User: The target is an HTH marR-type domain-containing protein from Actinomycetes, with this sequence: MSPSASQPLTKDVTEELRALVYELSRRLDEHSRRCVTELGLTLPQANALRDLDTPLTTRELAERMCCEPSNVTFVIDRLEAAGLVERRPHPHDRRARHLVLTAPGIELRHRLLDLVSRESPLAHLTASERGHLRDDLLRALDREPAVSTGPSPSPRRPSR

The starting design is a 64-residue minibinder: MKYKLRRNFKSKEELEEYLEELKEELERILKKYKKSKGKDKKKYAKEWYEVRDIFFYVWIIKKQ

Predicted starting complex, target first:
């Protein structure tokens, strides 16, 4: 595509970045869908397994998955029937039910996470590069880093 | 089993450290479970669920 008549449009890094982020997001989604299908899961089932790294109520899981609680209940019913998830009542509040992984469930979750990370579009980056990317994305989203900062920069050495 | 239900912690940090210890123990037992067969597999599953129940109760304390 030719630039406009006088090339008043400089290459806008912000617009380029938007396009790159969109493309990366699409590639990550395609990779995840491929991994999920390989394990015989639907995408909602895989997302639920990922998010159940801690015990959650149905409402809490729905919030993490950004979907209606009824959709979560359907997904959880399928996972429970497969022996991957249990519903457990709270010991002091019988109305509060928490979703927890079974031993086969956590085993499958680990396989999913390993498979997703193995050939991820981000796997071509070094650990340092992924750390810098994370930090930049957090700043763009106006968020704080979680626990540790990214990798420290190389020591400054004039004679190095 | 080394772990028992704790209901009292001096700080959020102490509670978080205990949850991490429980997660590490769950991982250790899970590795044994995956490699075992028959009676041993049932034994490690039982141990795993016992620690998981403790993790569940401690995690509920954290949410309050």
């Amino acid at each position: 595509m030719s630039p406009s008549a006088s090339q008043p449009l400089t290459k806008d890094v912000t617009e380029e970045l938007r396009a790159l982020v969109y493309e990366l997001s699409r590639r990550l989604d395609e990779h995840s869908r491929r991994c999920v299908t390989e394990l015989g899961l639907t995408l909602p089932q895989a997302n639920a397994l990922r998010d159940l790294d801690t015990p959650l109520t149905t409402r809490e899981l729905a919030e993490r998955m950004c979907c209606e609680p009824s959709n979560v209940t359907f997904v959880i019913d399928r996972l429970e029937a497969a022996g991957l998830v249990e519903r457990r009542p709270h010991p002091h509040d019988r109305r509060a039910r928490h979703l927890v992984l079974t031993a086969p469930g956590i085993e499958l979750r680990h396989r999913l996470l390993d498979l997703v990370s193995r050939e991820s579009p981000l796997a071509h980056l070094t650990a340092s590069e992924r750390g810098h990317l994370r930090d930049d994305l957090l700043r763009a989203l106006d968020r704080e880093p979680a626990v540790s900062t990214g990798p420290s920069p190389s020591p400054r050495r004039p004679s190095r | 089993m080394k772990y028992k239900l704790r209901r009292n912690f001096k700080s959020k940090e102490e509670l978080e450290e205990y949850l991490e210890e429980l997660k590490e123990e769950l991982e250790r037992i899970l590795k044994k479970y995956k490699k075992s067969k028959g009676k041993d597999k049932k034994k490690y599953a039982k141990e795993w669920y016992e620690v998981r129940d403790i993790f569940f109760y401690v995690w509920i304390i954290k949410k309050q």

How does it sit on the target?

Expert: All structures here, and all verdicts on binding, are computed rather than measured. The binder's second helix makes most of the interface. Its Trp48 and Tyr49 lie against the target's Thr102 and Ala103, while Phe55, Phe56, Tyr57, Trp59 and Ile60 cover a surface formed by the target's Thr54, Pro55, His90, Pro91 and His98. Binder residues Arg52, Asp53 and Lys63 form salt bridges with target residues Glu86, Arg88 and Glu60, respectively. From the first helix, Leu30, Tyr33 and Lys34 rest along the target helix that includes Ala103 through His110.

User: What happens with arginine in place of Asp53 and methionine in place of Phe55?

Expert: Asp53 pairs with the target's Arg88, and Phe55 lies against its Pro55. This variant is predicted to destabilize the complex, so the starting sequence remains the working design. The new side chains cannot be placed reliably. Setting one arginine opposite another is a plausible cost, as is losing a ring against proline, but the two effects cannot be separated.

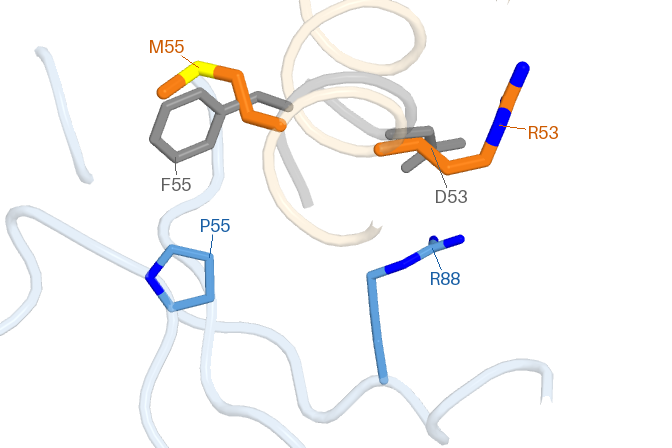
Arginine in place of Asp53 and methionine in place of Phe55 are overlaid on the earlier pose near target Pro55 and Arg88, with old side chains gray, new ones orange and target residues blue. Only one of the repeated predictions is pictured each time, with dashes for its possible hydrogen bonds; a bond that most other predictions lack is treated as absent in the text.

User: And leucine in place of Phe56?

Expert: Phe56 touches the target's Pro55 and His98. Predicted stability stays about the same, and the mutation is not kept. The model is unsure how this variant sits, though the outcome suggests that an aromatic ring is not essential here.

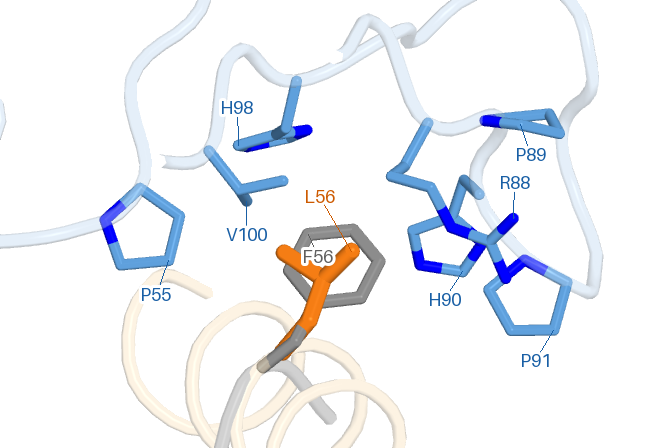
Leucine in place of Phe56 is shown among target residues including Pro55, Arg88 and His98.

User: What about leucine in place of both Trp48 and Phe56?

Expert: Trp48 rests on the target's Thr102, Ala103 and Ile106, and Phe56 on its Pro55 and His98. The pair is predicted to stabilize the complex, and this variant becomes the working design. Leu48 keeps only the Ala103 contact. Leu56 retains the old partners and adds target Arg88, while the binder's Leu30 gains target Glu107. Since Leu56 alone is neutral, the gain appears to need Leu48. Perhaps removing the bulky tryptophan lets the helices settle more comfortably on the target.

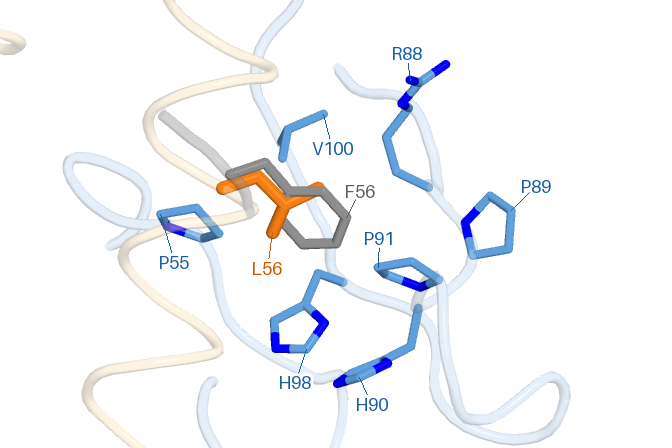
Leucine in place of Phe56 appears with nearby target residues including Pro55, Arg88, His98 and Val100.

User: How does leucine in place of Phe55 fare, together with arginine in place of Lys63?

Expert: Phe55 now covers the target's Thr54 and Pro55. Lys63 forms a salt bridge with target Glu60 and a hydrogen bond with His98. These mutations are predicted to destabilize the complex greatly, and both are dropped. No dependable arrangement emerges. Leucine may cover the proline less well than a flat ring, and arginine's broad tip may not fit where lysine's does, despite having the same charge. Either could be responsible.

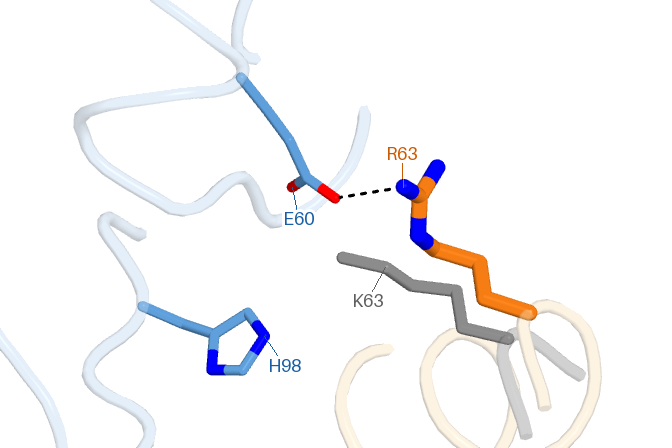
Arginine in place of Lys63 is shown beside target Glu60 and His98.

User: What of phenylalanine in place of Tyr49 and tyrosine in place of Phe55?

Expert: Tyr49 touches the target's Thr102 and Ala103 and hydrogen-bonds to the Ala103 backbone, while Phe55 meets target Thr54 and Pro55. The variant is predicted to destabilize the complex severely, so the working design stands. Its geometry is uncertain, but chemically it just removes one hydroxyl and adds another. The removal may cost the backbone hydrogen bond, and the addition may put a polar group where it is poorly accommodated.

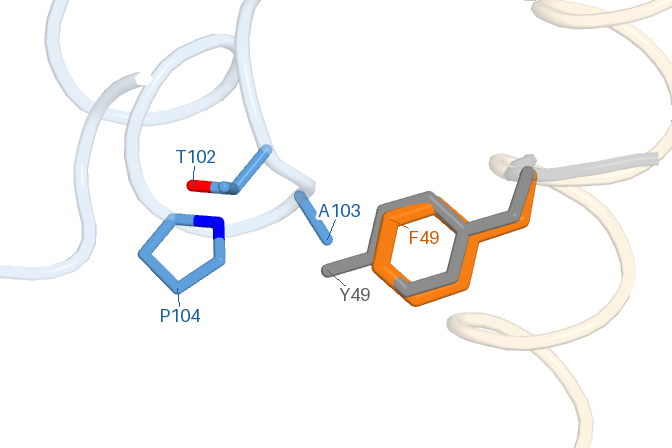
Phenylalanine in place of Tyr49 is shown with target Thr102, Ala103 and Pro104.

User: And glutamate in place of Tyr49?

Expert: This removes the same ring from target Thr102 and Ala103. The mutation is predicted to stabilize the complex and joins the working design. Glu49 still touches Ala103 and hydrogen-bonds to its backbone, although it comes near the target's negatively charged Glu86. Ala103 begins a helix, where exposed backbone NH groups often welcome a carboxylate. That attraction may outweigh the repulsion.

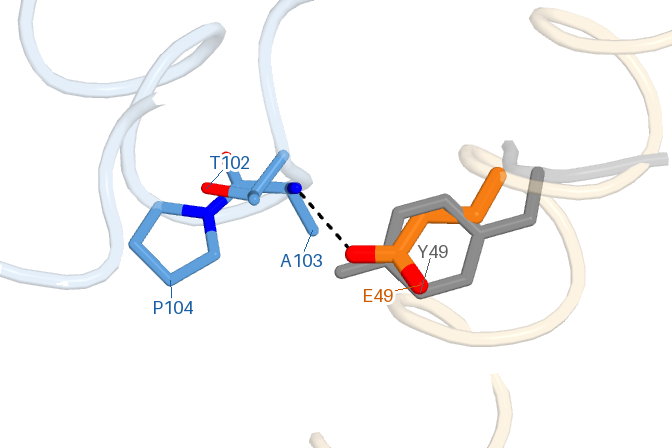
Glutamate in place of Tyr49 appears next to target Thr102, Ala103 and Pro104.

User: What does methionine in place of Arg52 do?

Expert: Arg52 forms a salt bridge with the target's Glu86, leans on its Val100 and hydrogen-bonds to the backbone of its Leu101, all close to the positive target Arg88. Methionine is predicted to destabilize the complex sharply and is not adopted. Its contacts cannot be assigned with confidence. It offers length and a nonpolar surface but no charge or side-chain hydrogen-bond donor, so arginine's polar interactions are probably what matter.

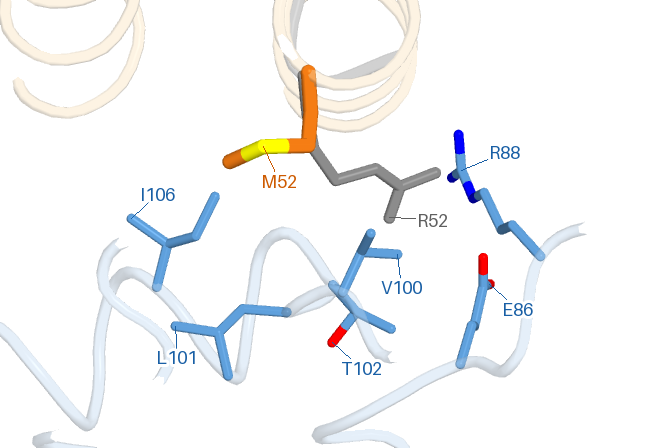
Methionine in place of Arg52 is shown with target residues including Glu86, Arg88, Val100 and Leu101.

User: How about glutamate in place of Arg52, with arginine in place of Ile60?

Expert: Arg52 engages target Glu86, Val100 and Leu101, and Ile60 sits against target His90, Pro91 and His98. Together the mutations are predicted to destabilize the complex greatly, and neither is kept. There is no trustworthy placement for this variant. Glu52 would face a like charge in Glu86, and Arg60 would replace compact nonpolar packing with a long charged chain. The methionine variant suggests that losing Arg52 could suffice, leaving the effect at position 60 unknown.

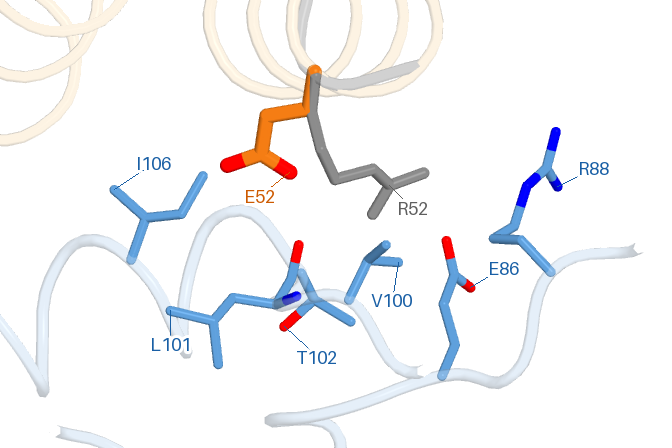
Glutamate in place of Arg52 is overlaid on the earlier pose near target Glu86, Arg88, Val100 and Leu101.

User: And glycine in place of Glu49?

Expert: Glu49 touches target Ala103 and bonds to its backbone, with target Glu86 nearby. Glycine is predicted to strongly destabilize the complex, so glutamate stays. How the variant docks is unclear. Glycine has no side chain to reach the start of the target helix, and its flexibility may also weaken the binder's own helix.

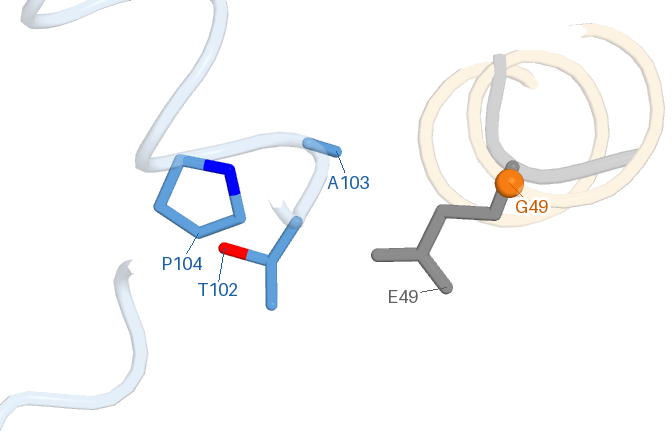
Glycine in place of Glu49 is overlaid on the earlier pose beside target Thr102, Ala103 and Pro104.

User: What happens with tyrosine in place of Glu49 and leucine in place of Gln64?

Expert: Glu49 holds target Ala103, while Gln64, at the binder's end, rests against target His92. The variant is predicted to destabilize the complex by a wide margin and is set aside. Tyr49 touches target Thr102 and Ala103 and makes the backbone hydrogen bond, but Leu64 finds no lasting partner, and the binder's Leu56 loses target Arg88. Returning to tyrosine probably gives up the earlier gain, and the other losses may add to the cost. The hydrogen bond alone does not seem to be enough.

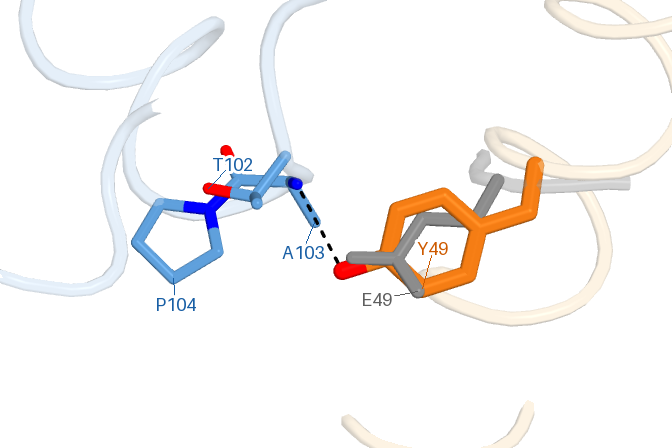
Tyrosine in place of Glu49 is shown against target Thr102, Ala103 and Pro104.

User: What about lysine in place of Leu5 and methionine in place of Leu26?

Expert: Leu5 lies in a loop and Leu26 in the first helix, and neither consistently touches the target. The pair is predicted to stabilize the complex, and both enter the working design. The new residues also stay off the target, yet the binder's Leu48 gains target Ile106 and its Glu49 gains target Thr102. A small shift in the binder's own packing is possible, but the contacts do not reveal the cause or which mutation matters.

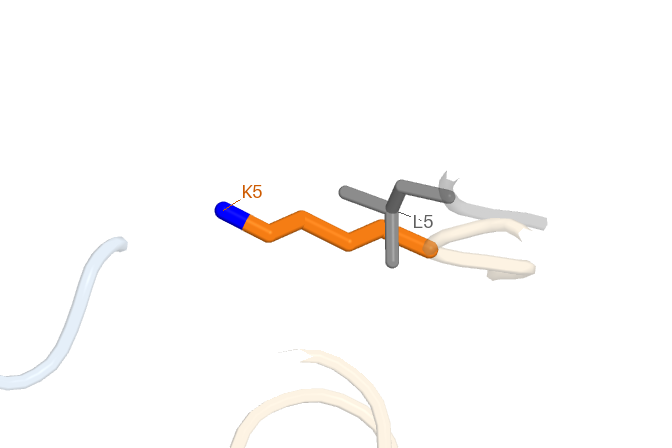
Lysine in place of Leu5 is shown with no target residue near enough to draw.

User: And aspartate in place of Glu27, with lysine in place of Ile61?

Expert: Glu27 in the first helix and Ile61 in the second have no persistent target partners. The complex is predicted to be about as stable as before, and the working design is unchanged. Neither replacement gains a lasting contact, which fits positions outside the interface.

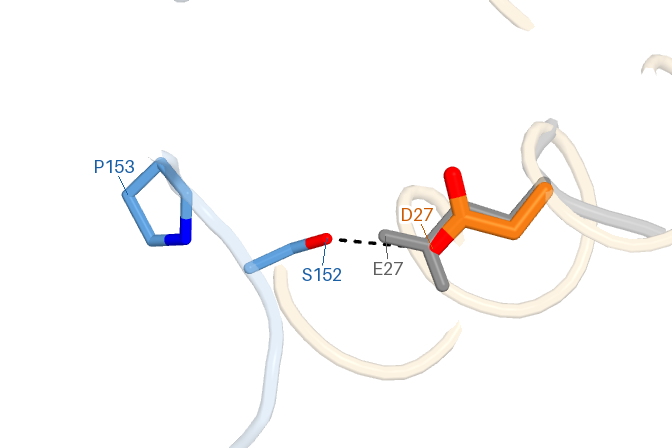
Aspartate in place of Glu27 appears with target Ser152 and Pro153.

User: What does glutamate in place of Asn8 do?

Expert: Asn8 is a loop residue with no regular hold on the target. The mutation is predicted to be essentially neutral and is not carried forward. Glu8 also stays free of the target, so its charge apparently has little to act on.

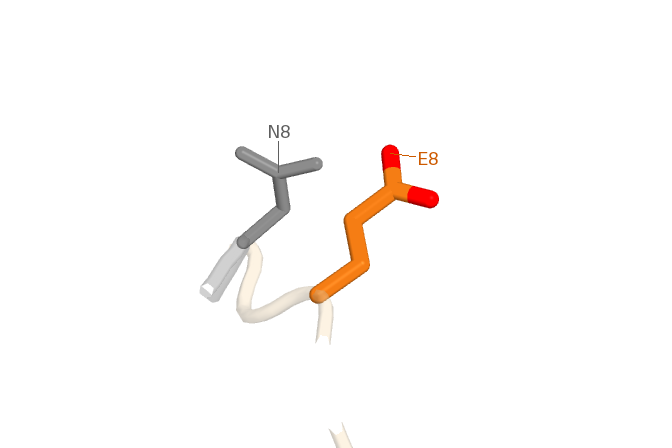
Glutamate in place of Asn8 is shown without any target residue in drawing range.

User: How about lysine in place of Arg7 and alanine in place of Val58?

Expert: Arg7, in a loop, only grazes target His92, and Val58, in the second helix, makes no sustained target contact. Predicted stability is about level, so neither mutation is kept. Neither new residue engages the target, suggesting that the brush with His92 contributes little.

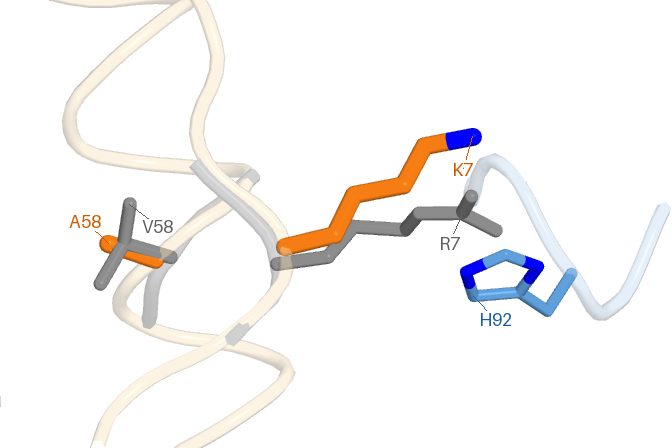
Lysine in place of Arg7 and alanine in place of Val58 are shown with target His92.

User: And alanine in place of Val58 by itself?

Expert: Val58 stays off the target, although its neighbours Tyr57 and Trp59 touch it. The mutation is predicted to leave stability much as it is, and valine remains. Ala58 makes no lasting contact either, so the extra bulk of valine seems unimportant to the interface.

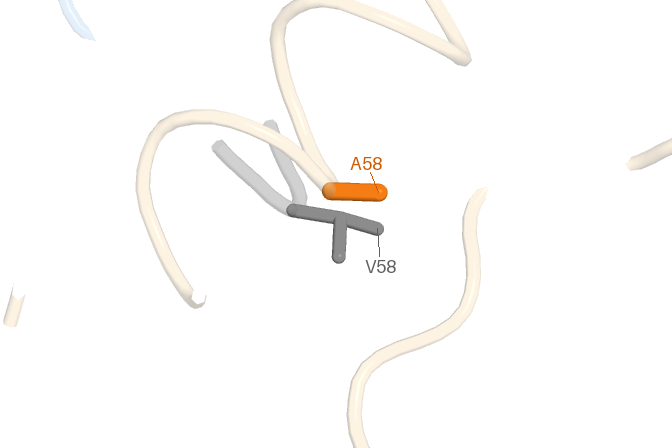
Alanine in place of Val58 is shown with no target residue close enough to include.

User: What of glutamate in place of both Lys31 and Gln64?

Expert: Lys31, in the first helix, has no regular target partner, and Gln64 now just brushes target His90. The variant is predicted to roughly preserve the complex's stability and is not adopted. Glu31 grazes target His110, Glu64 grazes target His90 and His92, and the binder's Phe55 loses target Thr54. These changes may be too small to matter, or may offset one another.

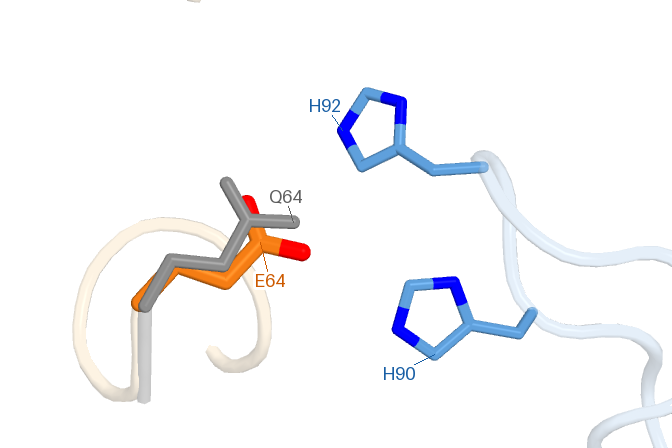
Glutamate in place of Gln64 appears beside target His90 and His92.

User: Which design comes out best overall?

Expert: It is the working design carrying Lys5, Met26, Leu48, Glu49 and Leu56. Together these mutations are predicted to stabilize the complex greatly relative to the start, and the interface is modelled with confidence.

Its sequence is: MKYKKRRNFKSKEELEEYLEELKEEMERILKKYKKSKGKDKKKYAKELEEVRDIFLYVWIIKKQ

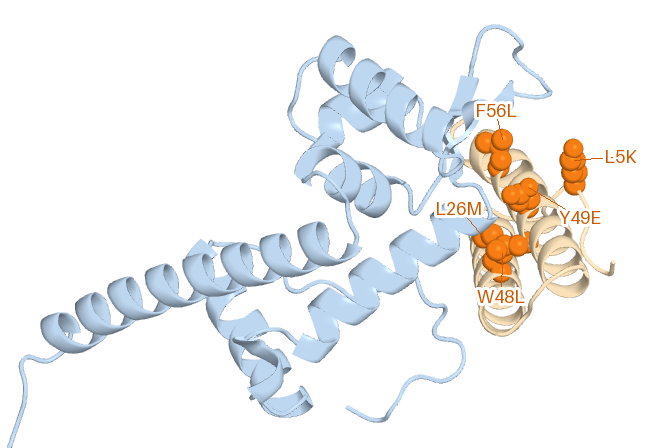
The whole final complex is shown with the target pale blue, the binder pale orange and side chains that differ from the start as orange spheres.

User: What does this target want from a binder?

Expert: The predictions favor a helix that combines well-placed polar groups with nonpolar packing. The clearest preferences are arginine at binder position 52, reaching target Glu86 and the Leu101 backbone, and glutamate at 49, meeting the backbone of target Ala103. Leucine is favored over tryptophan at 48, beside target Ala103 and Ile106, at least when 56 is also leucine.

In the best model, the binder's Phe55 and Trp59 set aromatic rings against target Thr54 and Pro55, Leu56 and Ile60 bring aliphatic chains to target His98, and Tyr57 meets target Pro91 and His92. Binder Asp53 and Lys63 complement target Arg88 and Glu60, while Leu30, Tyr33 and Lys34 line the target helix. Support for these is less direct, since most are either never changed or changed only in pairs.

The predictions argue against methionine at 52 and glycine at 49. They also disfavor every variant that replaces Phe55, reverses the charge at 52 or 53, or puts arginine at 60 or 63, though each of those carries a second mutation. The substitutions at 7, 8, 27, 31, 58 and 61 make little predicted difference, but the pair at 5 and 26 suggests that residues away from the target can still influence the fit.